Mutating a minibinder against a TfuA-related protein

The target is the TfuA-related McrA-glycine thioamidation protein from Methanomicrobia.

Target sequence: MPERKVVVFLGPSLDTESAKNLLDADYRPPASRGDIFKAVQEGAGIIGLIDGVFFQACAIAHREILYALEEGVKVIGASSMGALRASELDLYGMEGVGRIYELYKSGVLVSDDEVALLFDPYTFRPLSEPLVNIRYNLELAEEKGIITKEVEEKILKVAKSLYYPERDYEIILSNAEEELNVDLKQLKKFLREERRDLKREDAIAALKRMKEIVEGDEKA

Starting binder sequence: MRKLIMVVEIMLRKTDDGDEEVRELLKAALRALRNKESDREIIEKVKDAAKKNNSSEDIQQLFDQVENFGDLYEFLQIIAQTGNPDEFLEYFLQ

In silico complex, binder last:
Amino acid sequence: MPERKVVVFLGPSLDTESAKNLLDADYRPPASRGDIFKAVQEGAGIIGLIDGVFFQACAIAHREILYALEEGVKVIGASSMGALRASELDLYGMEGVGRIYELYKSGVLVSDDEVALLFDPYTFRPLSEPLVNIRYNLELAEEKGIITKEVEEKILKVAKSLYYPERDYEIILSNAEEELNVDLKQLKKFLREERRDLKREDAIAALKRMKEIVEGDEKA
Amino acid sequence: MRKLIMVVEIMLRKTDDGDEEVRELLKAALRALRNKESDREIIEKVKDAAKKNNSSEDIQQLFDQVENFGDLYEFLQIIAQTGNPDEFLEYFLQ
């Protein structure tokens, strides 16, 4: 059997150079309406949906993914738009990968605000911190004893009160120190030295999953 | 606020000088951001610029669906990348 064509829609979740080192694929910008139809018509056998636009008029439609699945295309979703869509469509055959997908599936995450961020429109470099990453890092800090559960919840509330393009750790922690009258020095050190990027981690997991699928086909 | 201004400035710098319709949309957004206008006011000023550019009714109707700056940002990014607002519709009519 010839190798399946792999198309991946990717933007701020993972840089293209890192992605290419993990998986040989046709990398395209964040998916917008019609992009899934086009990929299927071009003969894609595997579609990775990582990043996509959220403006409803321009966002991919659920029917595009359902069409791909009906055509026998393997559709993998993670990190951002893909995680949300997979949580909505996995019962119809879409495969969700990663912690963000699991959090949407379980109902812990509901709003697309969780994965929203401002980024450079040409390089895709993040310019704000997505709420889901903030949530994850605060949870890790609480688990390590750096902050209490009470402090974690109050800092998260500060982050949620900010309009998503304005979310960054310096602003969030400055506001929290003022509101809570607490010393966040240890948290600042943790975030500087040990912060994790959950969207990036999930994107990497999805690319590895797609590579497994490609390699399994080659063995058949 | 300053990150929003920076993003629109990046789009304007990257938009070809010959794409005057796109550049006028970006300039309208930039002026409104610098004046610290609300999301609604910014959206309305960009819509007015689209009307002055004689953008199609389909493009104007898509602007009517823009509810906040995030929507506007994504829409302007798509328009800037295609280089002509009316050519945008061809990517969504498949």

All structures and outcomes described here are computed predictions, and none comes from a binding measurement.

The first mutant is L4M/K14N, in the binder's helix 1, where Leu4 rests against the target's Leu118 and Pro165, and Lys14 against its Tyr122. It ranks better than the starting design and becomes the reference, the best design so far, on which new mutants are built and judged. Met4 keeps Pro165 but leaves Leu118, while Asn14 stays on Tyr122. Binder residues 7, 10 and 11 come off the target's Pro121, with Val7 gaining Leu127 and Ile10 gaining Asp120. The helix may sit more comfortably, though neither mutation can be credited alone.

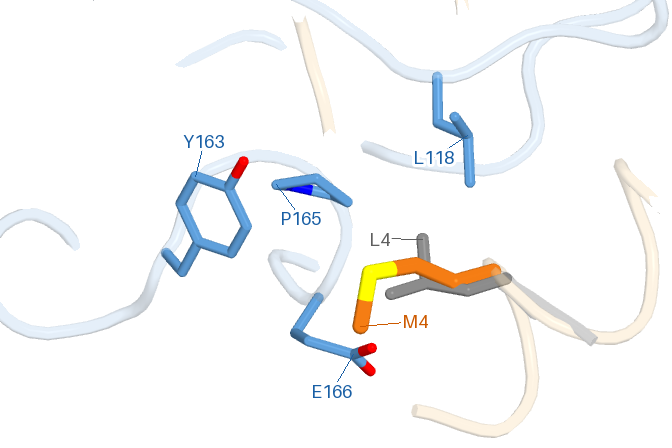
L4M, with the old side chain in gray, the new one in orange, and target residues Leu118, Tyr163, Pro165 and Glu166 in blue. Here and below, any dashes link polar atoms that lie close in one sampled model; a bond that most other predictions lack is treated as absent in the text.

V7L/D39P alters binder Val7, which lies against the target's Leu118 and Leu127, and Asp39 in helix 3, which only grazes its Tyr163. The mutant ranks worse and is dropped. Leu7 holds Leu118 but loses Leu127, and Pro39 has no lasting contact. The longer leucine may fit poorly, or proline may strain its helix.

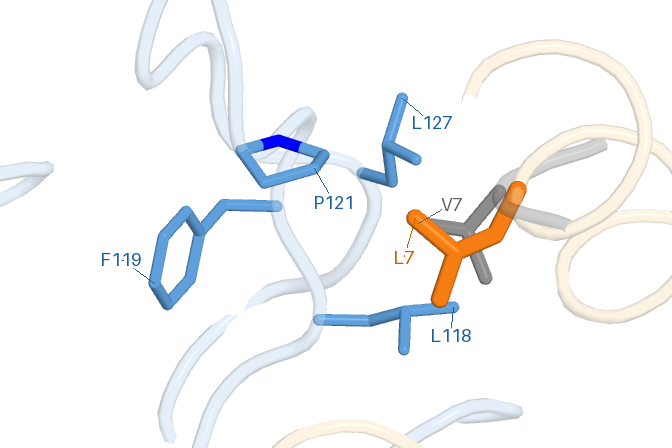
V7L beside target residues Leu118, Pro121 and Leu127.

G70Y/Y73R changes helix 5. Binder Gly70 hydrogen-bonds through its backbone to the target's Tyr163, and Tyr73 touches Leu118 while hydrogen-bonding to the backbone of Phe119. This mutant is expected to be a weaker binder, so the reference stands. Tyr70 reaches the target's Phe54, Ala116 and Tyr164, and Arg73 lies against Phe119, but the original hydrogen bonds are gone. The added packing apparently cannot replace them.

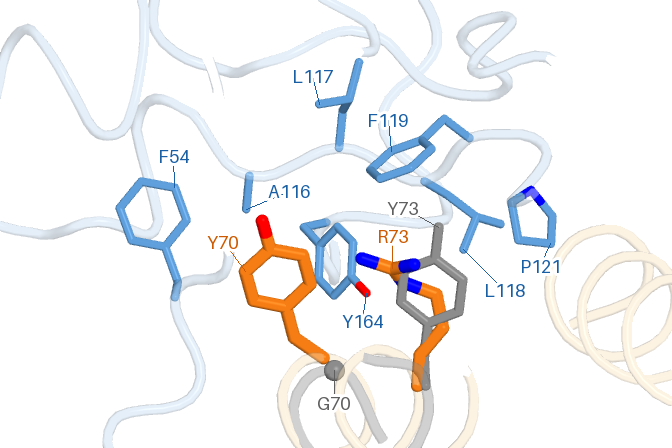
G70Y/Y73R among target residues Phe54, Ala116, Leu118, Phe119 and Tyr164.

M6E replaces a helix 1 methionine that leans on the target's Leu127. The mutation is predicted to be advantageous and joins the reference. Glu6 gives up that contact for a salt bridge with the target's Arg125, and binder Met4 picks up Glu166. Pairing with a nearby positive charge is probably worth more here than a nonpolar touch.

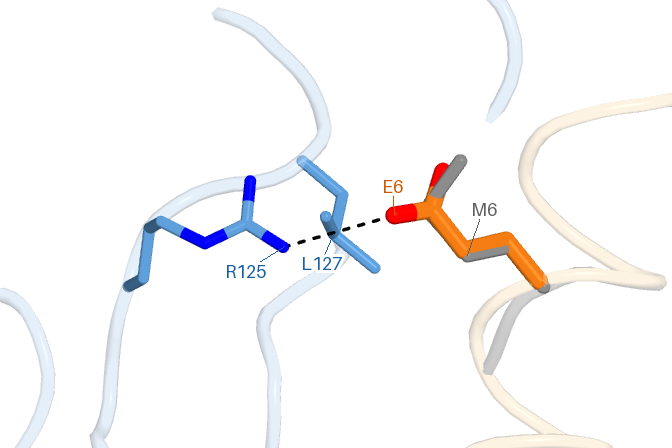
M6E with target residues Arg125 and Leu127.

F69P/N84S involves binder Phe69 in helix 5, whose backbone hydrogen-bonds to the target's Tyr163, and Asn84, a loop residue with no regular partner. By the model, the mutant is less likely to bind, and it is set aside. Pro69 touches Tyr163 without the hydrogen bond, and Ser84 stays clear of the target. Binder residues 4, 7 and 65 also lose contacts, suggesting a disturbance that spreads along the interface.

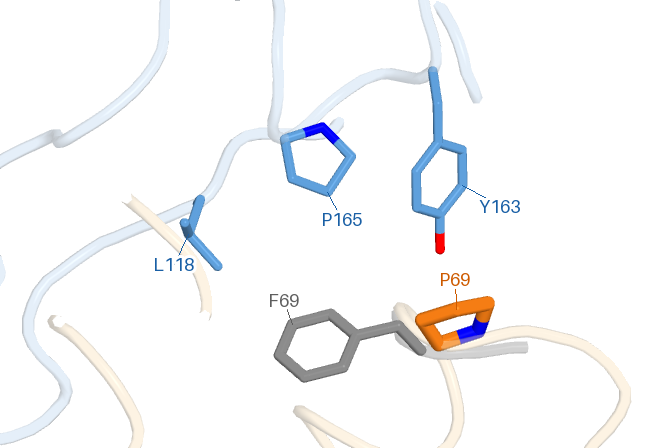
F69P near target residues Leu118, Tyr163 and Pro165.

In V66A/Y91K, the binder's loop residue Val66 starts out against the target's Phe55, while Tyr91 in helix 6 merely brushes Arg33 and Lys38. The ranking hardly moves, and the reference is unchanged. Lys91 hydrogen-bonds to the target's Ser32 and forms a salt bridge with Asp35. Ala66 still touches Phe55, but binder Phe75 loses the target's Cys58, so a polar gain may be offset by thinner packing.

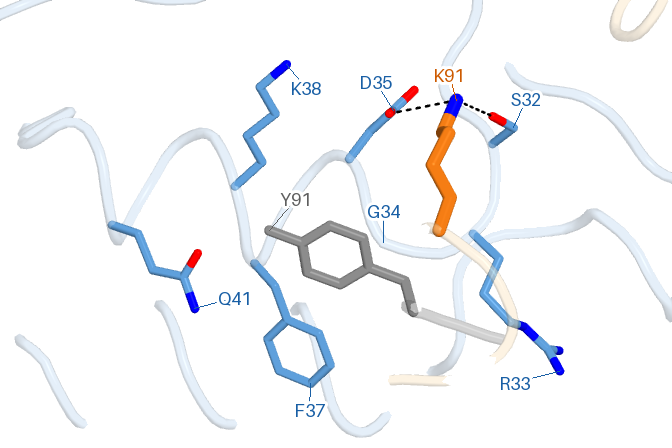
Y91K with target residues Ser32, Arg33, Asp35 and Lys38.

F69P is next tried alone, again at the binder residue whose backbone bonds to the target's Tyr163. It is predicted to be damaging and is not kept. Pro69 once more touches Tyr163 without a hydrogen bond, so this mutation could account for the F69P/N84S result. Proline lacks an amide hydrogen and restricts the backbone, and either property could break the bond.

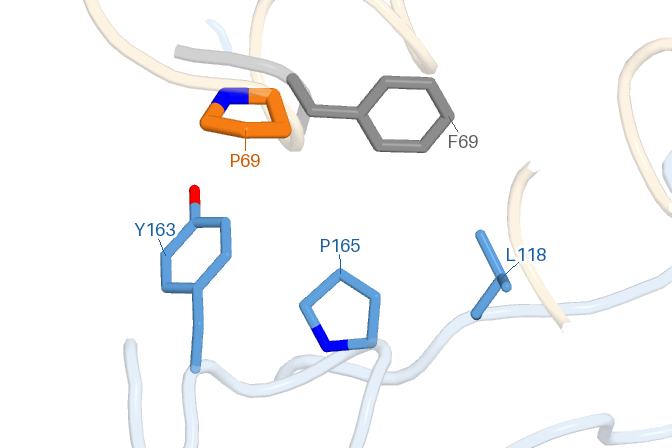
F69P alone, beside target residues Leu118, Tyr163 and Pro165.

D39P/F88L changes two binder residues on the fringe: Asp39 skims the target's Tyr163, and Phe88 in helix 6 skims its Cys58. The pair is predicted to be tolerated, without displacing the reference. Neither new residue holds a contact, although binder Phe69 now packs against Tyr163. The old contacts were perhaps too faint for their loss to matter in this combination.

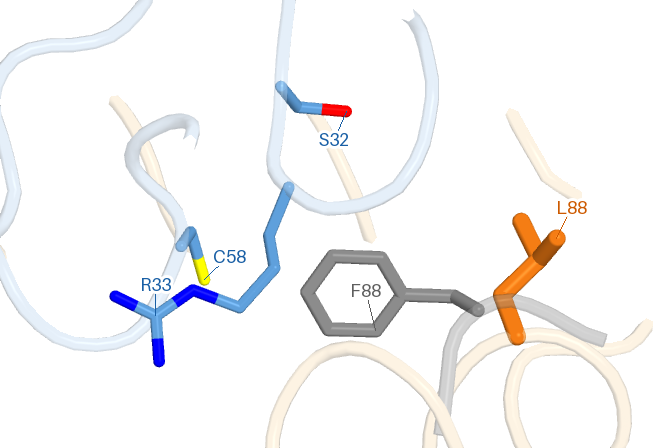
F88L near target residues Ser32, Arg33 and Cys58.

A50V/Q77S combines binder Ala50, in helix 3 and clear of the target, with Gln77, which sits in helix 5 against the target's Pro121. It ranks about level with the reference, which stays. Val50 makes no contact, and binder Phe75 loses the target's Cys58. Ser77 still reaches Pro121, suggesting that a short side chain suffices there.

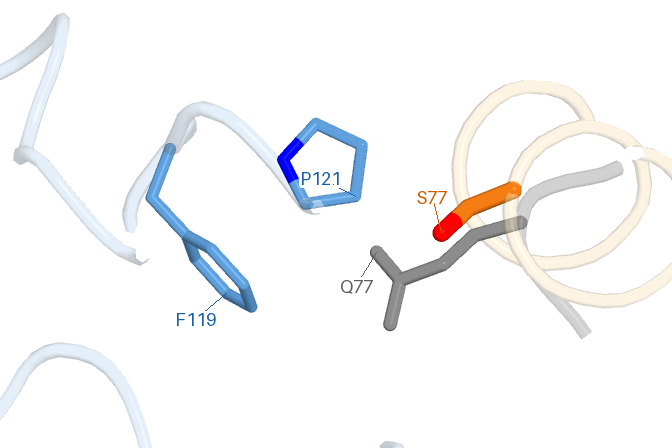
Q77S with target residues Phe119 and Pro121.

Q77S/Y91K mutates binder Gln77, resting on the target's Pro121, and Tyr91, in faint contact with its Arg33 and Lys38. This mutant is expected to be a stronger binder and becomes the reference. Ser77 keeps Pro121, while Lys91 packs against and hydrogen-bonds to Ser32 and pairs with Asp35. Both mutations appeared earlier in neutral pairs, each of which cost binder Phe75 its contact with the target's Cys58. No such loss appears here, which may let the new polar contacts pay off, but neither mutation is tested alone.

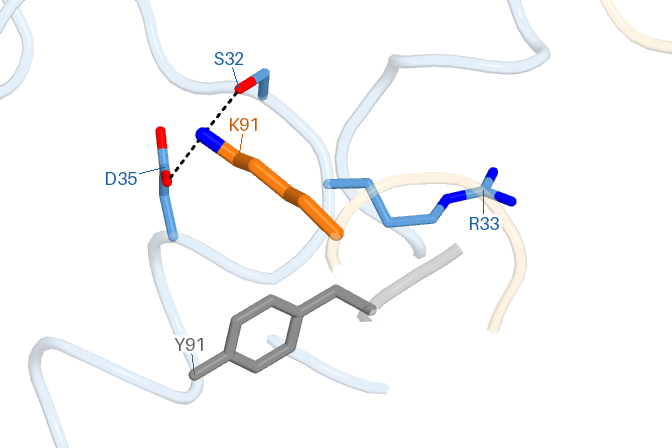
Y91K with target residues Ser32, Arg33 and Asp35, the old binder laid onto the new pose.

D39P by itself replaces the binder aspartate that grazes the target's Tyr163. The mutant ranks worse and is discarded. Pro39 has no stable contact, and binder residues 69 and 70 lose their backbone hydrogen bonds to Tyr163. Proline may shift the neighboring structure, though the neutral D39P/F88L result suggests that the cost depends on the surrounding sequence.

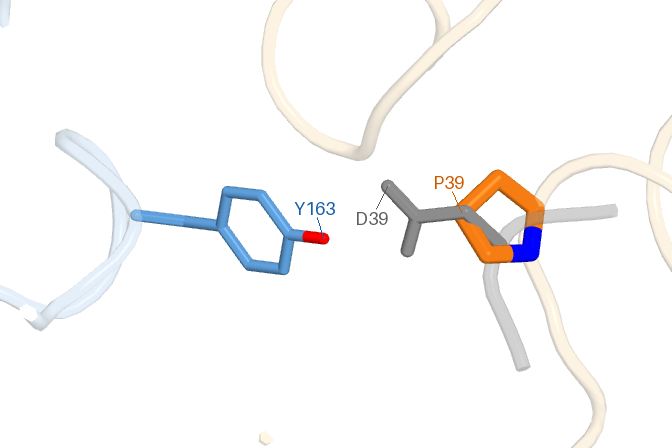
D39P near target residue Tyr163.

F69Y/D71G changes binder Phe69, backbone-bonded to the target's Tyr163, and Asp71, which lies against its Phe55. By the model, this mutant is far less likely to bind, and the reference is retained. Tyr69 and Gly71 barely reach the target. Binder residues 69 and 70 both lose their bonds to Tyr163, and Met4 leaves Pro165 and Glu166. Flexible glycine may loosen the start of helix 5, or the added hydroxyl may not fit.

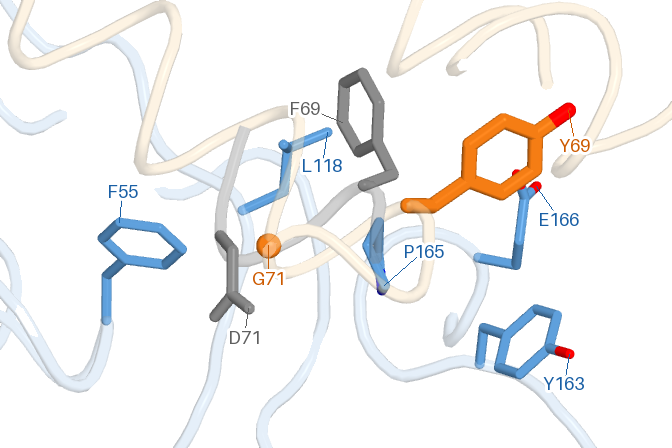
F69Y/D71G with target residues Phe55, Tyr163, Pro165 and Glu166.

Q65M replaces a helix 4 glutamine that lies across the target's Phe55 and Ala57. It is predicted to make little difference and is not adopted. Met65 touches the same residues, so side-chain length may matter more here than polarity.

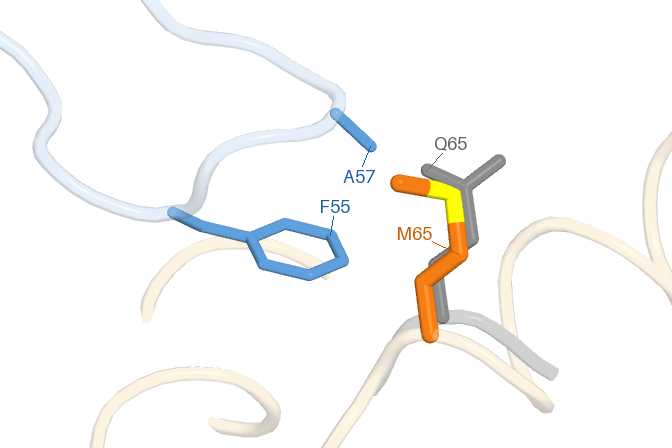
Q65M against target residues Phe55 and Ala57.

V7L/T15V alters binder Val7, on the target's Leu118 and Leu127, and loop residue Thr15, just within reach of its Tyr122. A weaker binder is expected, so the reference holds. Leu7 keeps both partners and adds Pro121, Val15 remains marginal, and binder Met4 loses the target's Glu166. Both mutants carrying V7L have fared poorly, hinting that extra bulk nudges helix 1 out of place, though each carries a second mutation.

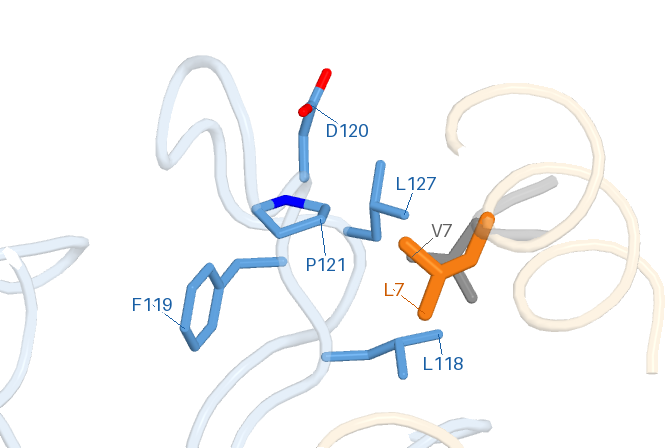
V7L among target residues Leu118, Pro121 and Leu127.

M11L/T82A changes binder Met11, which touches the target's Tyr122, and Thr82, which has no consistent partner. The mutant ranks much like the reference and is not carried forward. Leu11 contacts both Tyr122 and Pro121, while Ala82 contacts nothing. Either nonpolar side chain seems adequate at position 11.

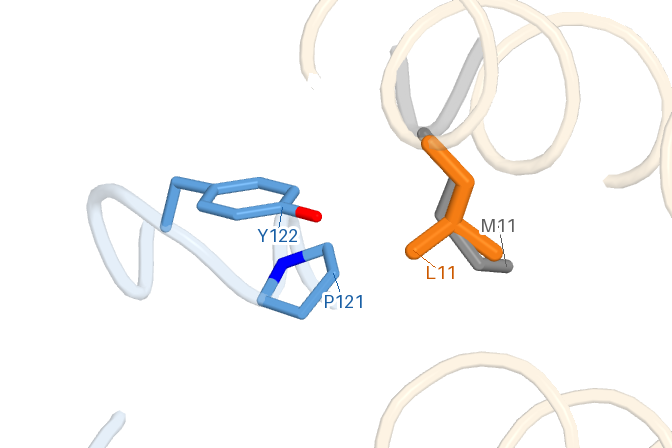
M11L with target residues Pro121 and Tyr122.

E24A/Q61E mutates residues in binder helices 2 and 4, neither in steady contact with the target. The pair is predicted to be tolerated but brings no gain, leaving the reference in place. The new residues also stay off the interface, which probably explains the result.

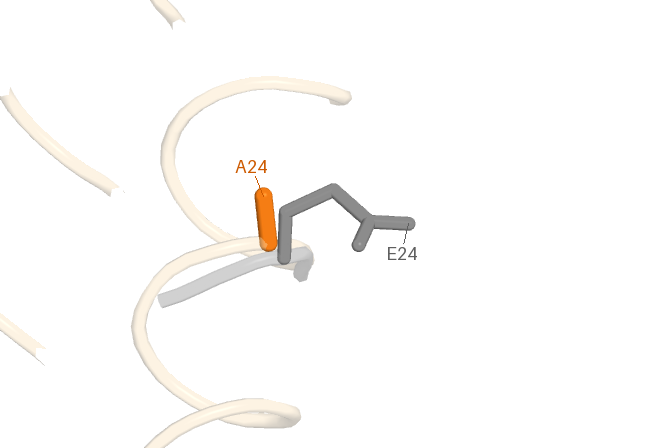
E24A, with no target residue close enough to be drawn.

Y73Q/E74K changes the middle of helix 5. Binder Tyr73 touches the target's Leu118 and hydrogen-bonds to the Phe119 backbone. Glu74 lies against Val53, Phe54 and Phe55, bonding to the backbone of both phenylalanines. The mutant is predicted to be damaging and is rejected. Gln73 keeps only Leu118 and Lys74 only Phe55, with the hydrogen bonds lost. Glutamine may be too short, and lysine cannot accept bonds from backbone amides as a carboxylate can.

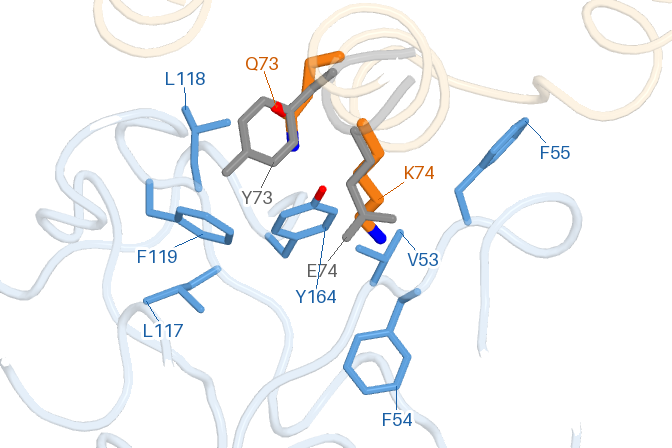
Y73Q/E74K among target residues Val53, Phe54, Phe55, Leu118 and Phe119.

The best design overall is L4M/M6E/K14N/Q77S/Y91K. It ranks far better than the start, and its interface is predicted with confidence.

Final binder sequence: MRKMIEVVEIMLRNTDDGDEEVRELLKAALRALRNKESDREIIEKVKDAAKKNNSSEDIQQLFDQVENFGDLYEFLSIIAQTGNPDEFLEKFLQ

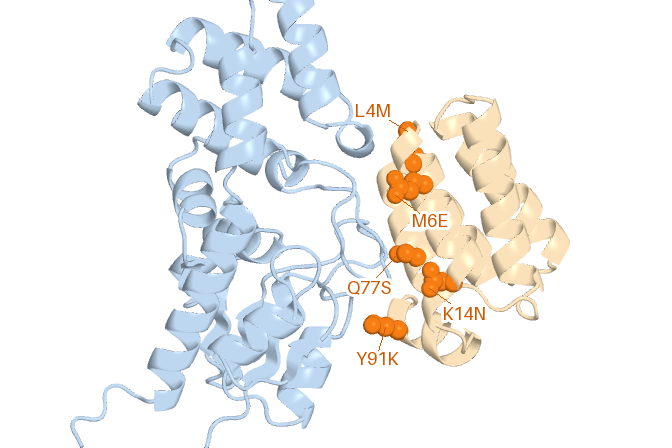
The final complex, with the target in pale blue, the binder in pale orange and the side chains that differ from the start as orange spheres.

The predictions favor a binder whose helix 5 keeps its hydrogen bonds to the target's loops: from the backbone at positions 69 and 70 to Tyr163, from Tyr73 to Phe119, and from Glu74 to Phe54 and Phe55. Every mutant that loses any of these ranks worse. Around them, binder Phe75, Ile78 and Phe92 cover the target's patch of Val53, Phe55 and Cys58, while Met4, Val7, Ile10 and Met11 supply nonpolar packing along Pro165, Leu118, Leu127 and Tyr122.

At the edges, the predictions favor complementary charges: binder Glu6 for the target's Arg125, Lys3 for Asp168 and, less certainly, Lys91 for Asp35. Serine suffices at binder position 77, and positions 11 and 65 accept similar-sized replacements. Proline is best avoided at 69 and probably at 39. On the evidence of paired mutations only, the predictions also disfavor leucine at 7, tyrosine at 70, tyrosine at 69 with glycine at 71, and replacing Tyr73 or Glu74.